Design review of a minibinder against ribosomal protein L38e

The starting design is a helical minibinder of 81 residues that lays its first helix across the strands and loops of ribosomal protein L38e from Hexamitinae. All structures and binding outcomes here are computer predictions, not measurements.

Target sequence: MPASINQEQFEKIVATQTVAELRVKRIERGNNQGHMKLKLRTPRRLYTLYLKDPGVAKTLVKAAQTKNIQIVKFKHGKRV

Starting design: SMHLNDMELDFKQEFEELVEYKVRDQGPGLSLSQVLQDTVAEMLKDGSITQKEGDQLFKKFFNYYRSEGRFEKLIQRILNQ

Folding the sequences together gives this model.
Amino acid sequence: MPASINQEQFEKIVATQTVAELRVKRIERGNNQGHMKLKLRTPRRLYTLYLKDPGVAKTLVKAAQTKNIQIVKFKHGKRV
Amino acid sequence: SMHLNDMELDFKQEFEELVEYKVRDQGPGLSLSQVLQDTVAEMLKDGSITQKEGDQLFKKFFNYYRSEGRFEKLIQRILNQ
């Protein structure tokens, strides 16, 4: 089952597990426009972190990049 | 190939991502309607869509994926990766 996680859990997964990719999605409509979803693909599960602050998302993406995790960004359902 | 607006493209991507996850986690015996419902629920939870929009997306993509073996083809594509 996909799992919703908090920031602490996200950081632990990035630090301790093999992550195939980090998917970066911006909510583009509705009352939550500008909020972010960060999804970690691992061999076991797909983990989703929901963030209201895109600045926090940027910091977490940067940390994942230093671990050579592939970053995949989506805009309107398409890879960018 | 159908013409999709931005909301429909987002939904399709979320749906196909969830299909891929479920195929890898529990195998290919998936219910199309259940995975579509789960996708609607996720996008309702994150505020991307309204309930009315979710109902319309469900109907459109249920008809799309049940036609021409499209759901089965998607699953087979995932299994061949």

The binder's Glu14, Glu17 and Glu20 face a basic patch formed by the target's Arg23, Lys25, Lys37, Lys39 and Arg41. Farther along the helix, Tyr21 rests near the target's N-terminus, while Asp46, on the second helix, also pairs with target Lys37. Each mutant is made from and compared with the best design so far, called the template.

Mutant 1. With glutamine in place of Glu14, arginine in place of Gly47 and leucine in place of Ile49, the design is expected to be a much weaker binder. No reliable pose emerges. Glu14 loses the charge that pairs with the target's Lys25, Lys37 and Lys39, and Arg47 adds positive charge near target Arg29. Either could be responsible.

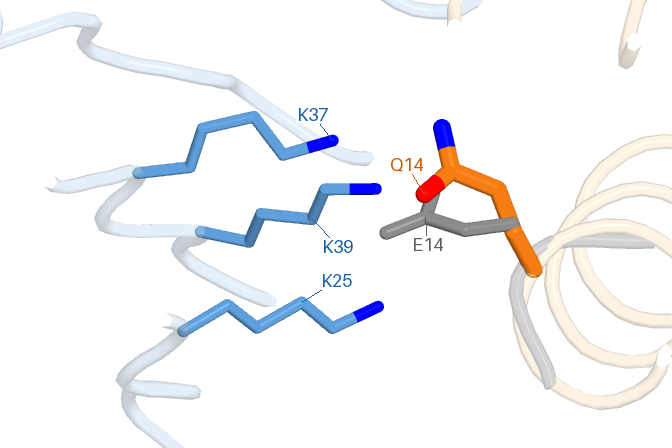
Glutamine in place of Glu14, overlaid on the earlier pose by target Lys25, Lys37 and Lys39, with the old side chain gray, the new orange and the target blue. Throughout, dashed lines are the polar contacts of just the one model drawn; the discussion ignores those that don't recur across predictions.

Mutant 2. Glutamine in place of Met7, phenylalanine in place of Tyr21 and glutamate in place of Asp25 are expected to make a weaker binder. In the template, Met7 lies against target Arg29, Tyr21 hydrogen-bonds to the backbone of target Met1, and Asp25 grazes target Arg44. The mutant's placement is too uncertain to show which change matters.

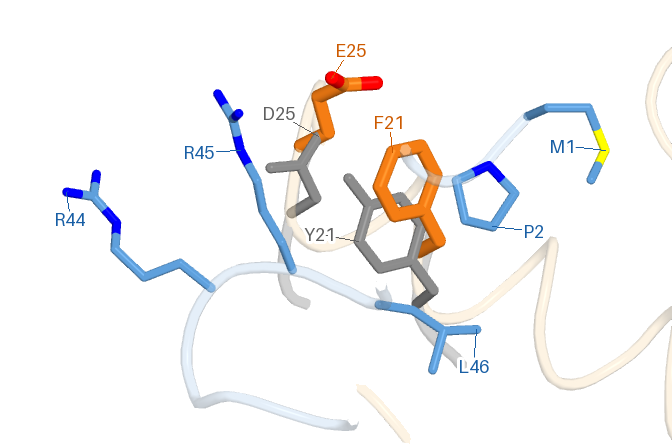
Phenylalanine in place of Tyr21 and glutamate in place of Asp25, with target Met1, Pro2, Arg44, Arg45 and Leu46.

Mutant 3. Glutamate in place of Asp6, together with methionine in place of Arg24, is expected to give a stronger binder. Glu6 keeps the hydrogen bond and packing with target His76. Met24 only brushes target Arg41, but it removes a positive charge from beside that residue, so relief of repulsion is the likelier explanation. This mutant becomes the template.

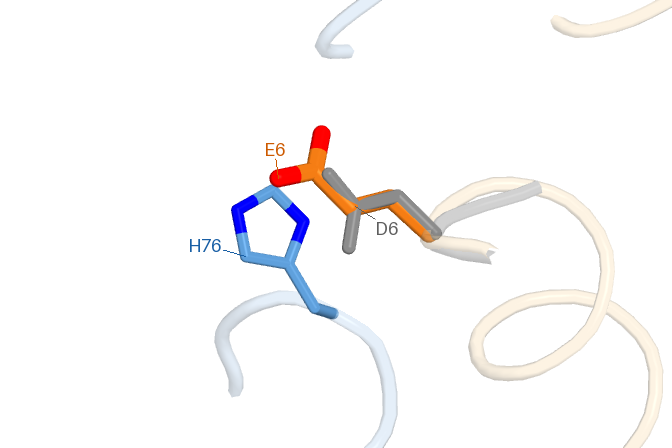
Glutamate in place of Asp6, beside target His76.

Mutant 4. With aspartate in place of Tyr21, the design is expected to be a much stronger binder. The tyrosine touches the target's Met1, Pro2 and Leu46. Aspartate gives up the first two, stays against Leu46, hydrogen-bonds to its backbone and forms a salt bridge with target Arg45. The binder's Asp25 and Glu42 also gain contacts, with target Arg45 and Pro2 respectively. A short acid evidently suits this basic loop, and the edit is carried forward.

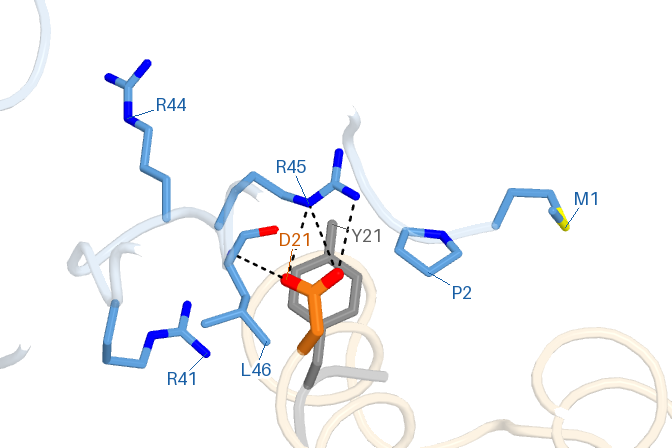
Aspartate in place of Tyr21, among target Met1, Pro2, Arg41, Arg44, Arg45 and Leu46.

Mutant 5. Serine in place of Asn5 and tyrosine in place of Phe58 are expected to leave binding about the same. Neither position makes lasting contact with the target, before or after, and the template stays.

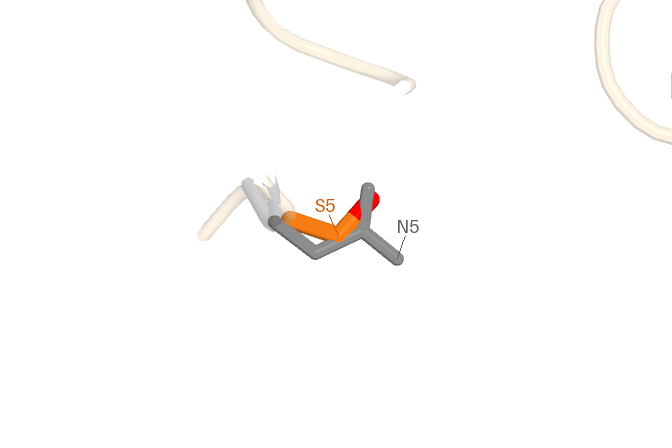
Serine in place of Asn5, with no target residue near enough to draw.

Mutant 6. A much weaker binder is expected with valine in place of Gln13. Valine still meets the target's Phe74 and Gly77 but cannot make glutamine's hydrogen bond to Lys25, and the binder's Glu17 stops packing against target Lys39. The lost polar reach and valine's poorer fit in a helix may both contribute.

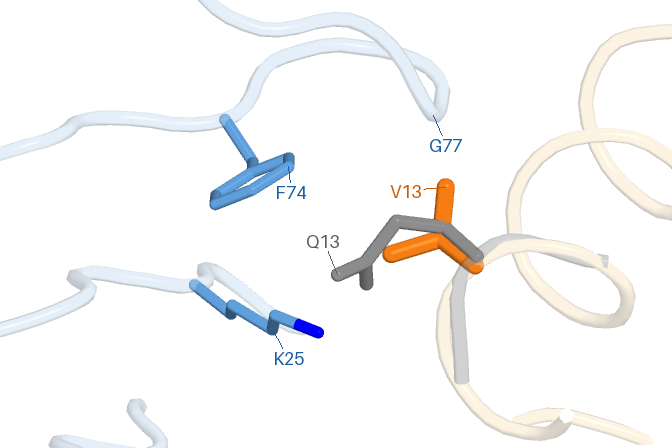
Valine in place of Gln13, with target Lys25, Phe74 and Gly77.

Mutant 7. Isoleucine in place of Val23 is expected to yield a weaker binder. Neither side chain steadily touches the target, yet the pose shifts. The binder's Glu14 gains contacts with target Phe74 and Gly77, while its Glu6, Met7 and Asp10 lose contacts with target His76, Arg29 and Gly77 respectively. The effect seems indirect, perhaps through the binder's own packing.

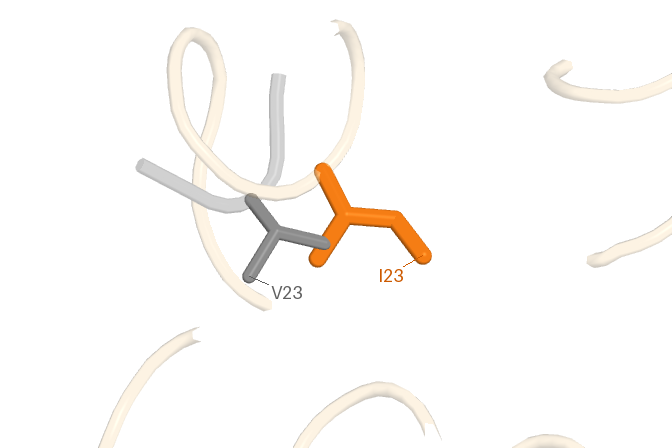
Isoleucine in place of Val23, with no target residue close enough to show.

Mutant 8. The design with aspartate in place of Glu17, isoleucine in place of Val40 and glutamate in place of Asp46 is expected to be a stronger binder. Asp17 packs less extensively but keeps the salt bridges to the target's Arg23, Lys25 and Lys39. Glu46 keeps its bridge to target Lys37 and now rests against that lysine, leaving target Tyr50. Ile40 stays off the interface, while Met24 settles onto the target's Arg44, Arg45 and Leu46. The fit may be closer, though no single edit can be credited. All three enter the template.

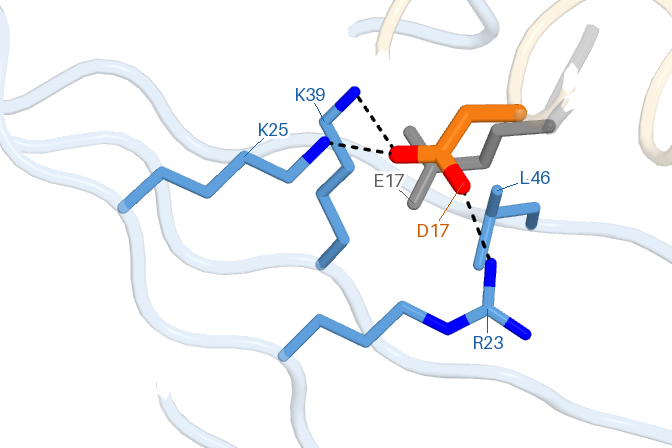
Aspartate in place of Glu17, facing target Arg23, Lys25, Lys39 and Leu46.

Mutant 9. Restoring glutamate in place of Asp17 and tyrosine in place of Asp21 is expected to produce a much weaker binder. Position 17 keeps its salt bridges, but Tyr21 trades the bonds to the target's Arg45 and Leu46 for packing on Pro2 and Ala3. Met24 also leaves target Arg44 and Arg45. Given mutant 4, the tyrosine is the probable cause.

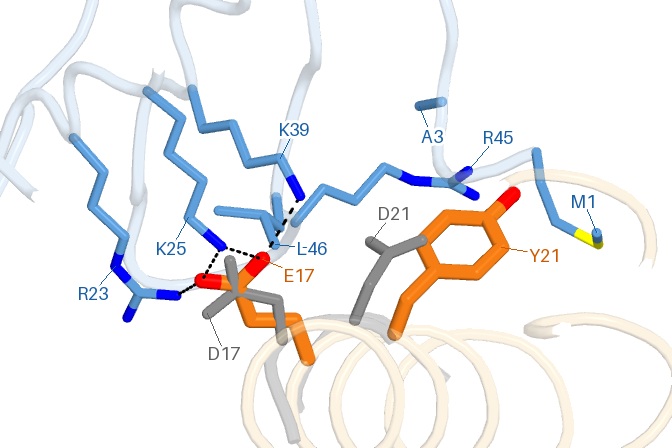
Tyrosine in place of Asp21 and glutamate in place of Asp17, with target Met1, Ala3, Arg23, Lys25, Lys39, Arg45 and Leu46.

Mutant 10. With asparagine in place of Asp10, serine in place of Asp38 and tyrosine in place of Glu46, a weaker binder is expected. The design docks differently: Tyr46 abandons target Lys37 for Ala20, Arg23 and Arg41, and Asn10 moves to target Arg44 and Arg45. Of the three acids removed, only Glu46 holds a salt bridge in the template, making its loss the leading suspect.

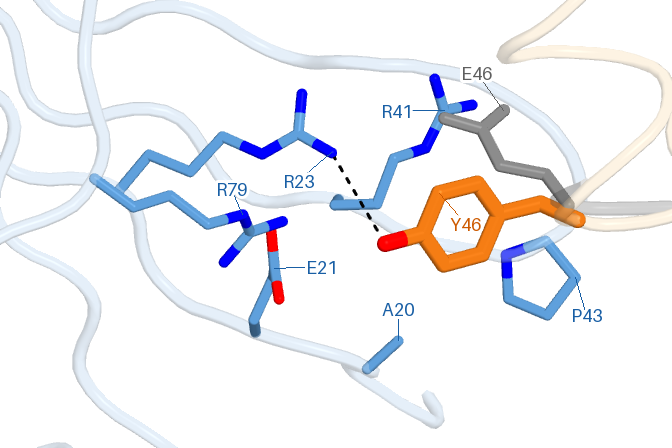
Tyrosine in place of Glu46, with the old binder overlaid on the new pose near target Ala20, Glu21, Arg23, Arg41, Pro43 and Arg79.

Mutant 11. Asparagine in place of Asp25 is expected to make a weaker binder. The amide still lies against target Arg45 but loses the salt bridge, and Met24 gains a contact with target Arg41. Since the two side chains are nearly the same shape, charge appears to be what counts.

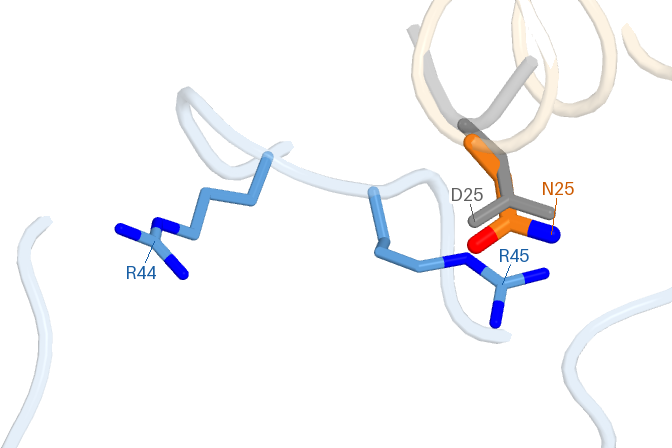
Asparagine in place of Asp25, by target Arg44 and Arg45.

Mutant 12. A mutant with arginine in place of Glu6 and tyrosine in place of Glu14 is expected to be a much weaker binder. It finds no dependable pose. Arg6 reverses the charge beside target His76, and tyrosine cannot replace the salt bridges to the target's Lys25, Lys37 and Lys39. The parallel with mutant 1 points to Glu14, although neither mutant isolates it.

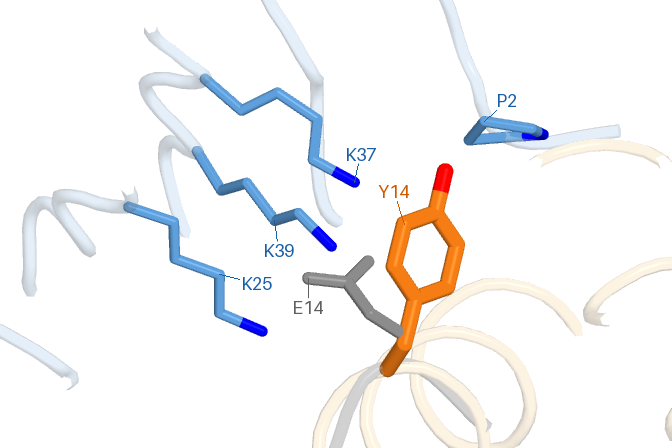
Tyrosine in place of Glu14, overlaid on the earlier pose with target Pro2, Lys25, Lys37 and Lys39.

Mutant 13. With isoleucine in place of Glu20, the design is expected to be a much weaker binder. The salt bridge to target Arg23 gives way to packing on Arg41. The binder's Met24 and Gln81 also reach that arginine, while Met24 leaves target Leu46. These new contacts apparently cannot make up for the lost charge pair.

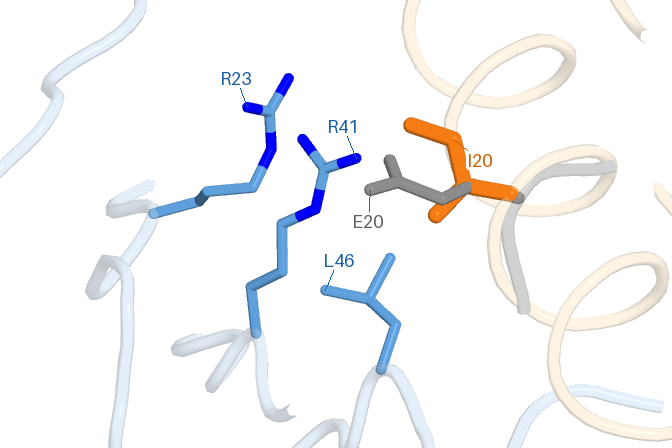
Isoleucine in place of Glu20, with target Arg23, Arg41 and Leu46.

Mutant 14. Alanine in place of Glu6, glutamate in place of Leu9 and glutamate in place of Gln13 are expected to give a much weaker binder. The original residues cover the target's Phe74, His76, Gly77 and Lys78, and the mutant cannot be placed with confidence. Extra acid is therefore not always welcome; a charge against Phe74 may be costly, though the edits are not separated.

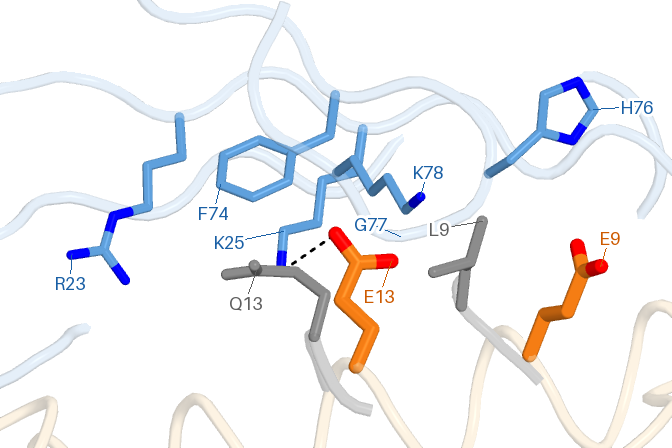
Glutamate in place of both Gln13 and Leu9, with target Arg23, Lys25, Phe74, His76, Gly77 and Lys78.

Mutant 15. Methionine in place of Glu6 and glutamine in place of Leu9 are expected to make an equally strong binder, or nearly so. They preserve the packing on target His76 and Lys78, while the binder's Asp10 takes over from Asp17 in pairing with target Lys25. Both positions seem tolerant of long, uncharged side chains. The template is unchanged.

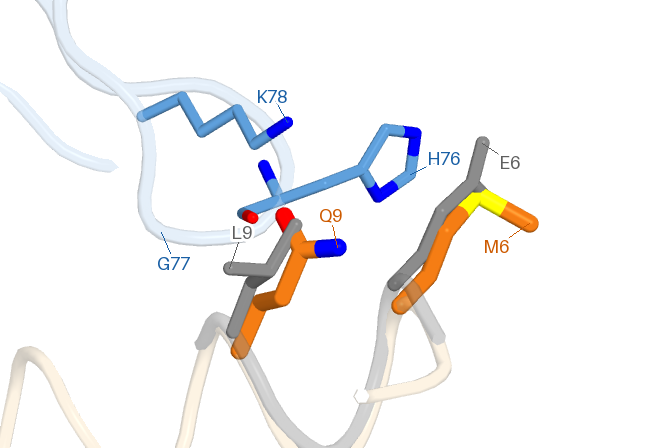
Glutamine in place of Leu9 and methionine in place of Glu6, by target His76, Gly77 and Lys78.

Mutant 16. A weaker binder is expected from proline in place of Asp25. Both the salt bridge and the packing with target Arg45 disappear, and Met24 loses target Leu46. Proline may distort the helix, but mutant 11 suggests that losing the charge is reason enough.

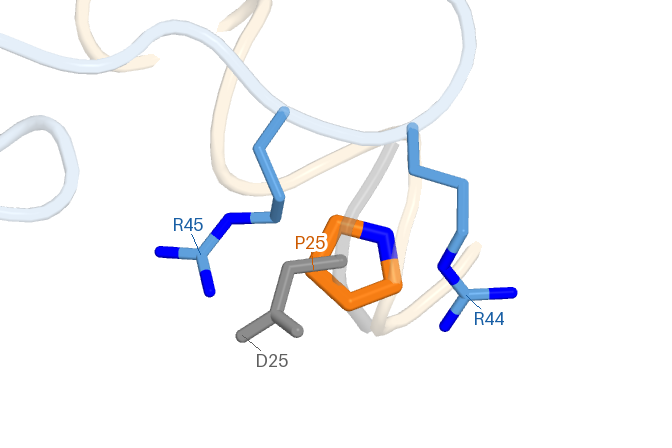
Proline in place of Asp25, near target Arg44 and Arg45.

Mutant 17. With glutamine in place of Glu46, the design is expected to be a much weaker binder. Glu46 lies against the target's Ile27 and Lys37, makes a backbone hydrogen bond with Asn32 and pairs with the lysine's charge. Glutamine is about the same size, yet no convincing pose remains, which suggests that the salt bridge anchors the second helix.

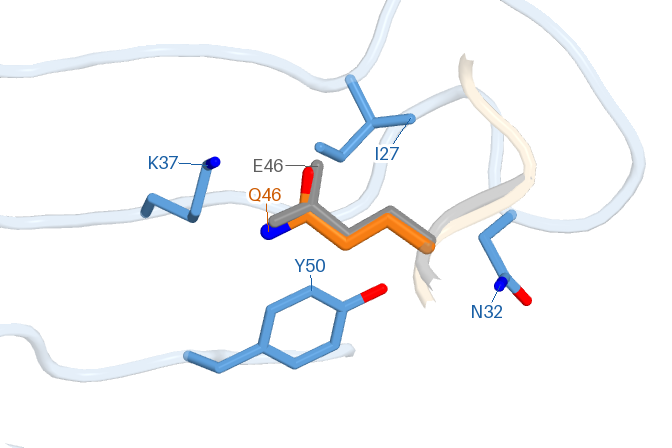
Glutamine in place of Glu46, overlaid on the earlier pose with target Ile27, Asn32, Lys37 and Tyr50.

The best design overall is mutant 8, which differs from the start by carrying Glu6, Asp17, Asp21, Met24, Ile40 and Glu46. Its interface is modelled with confidence, and it is expected to be a much stronger binder than the starting design.

Final design: SMHLNEMELDFKQEFEDLVEDKVMDQGPGLSLSQVLQDTIAEMLKEGSITQKEGDQLFKKFFNYYRSEGRFEKLIQRILNQ

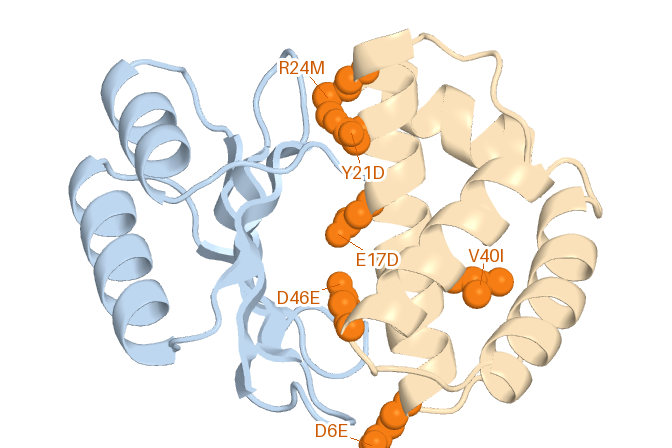
The final complex, with the target pale blue, the binder pale orange and the side chains changed from the start as orange spheres.

For this target, the predictions favor a stripe of acids along the binder's first helix. Glu14 and Asp17 serve the target's lysine cluster, Asp17 and Glu20 its Arg23, and Asp21 and Asp25 its Arg45. A further acid at binder position 46 holds target Lys37. Single edits support the acids at 20, 21, 25 and 46, while the case for 14 and 17 rests on contacts and combined edits.

Among uncharged binder residues, the predictions favor glutamine at 13, against target Phe74, and methionine at 24, against the target's Arg44 to Leu46. Binder positions 6 and 9 allow more variety. They argue against neutralizing the paired acids, even with similarly shaped amides, and against tyrosine at 21, valine at 13, isoleucine at 23 and probably any positive charge facing the target's arginines.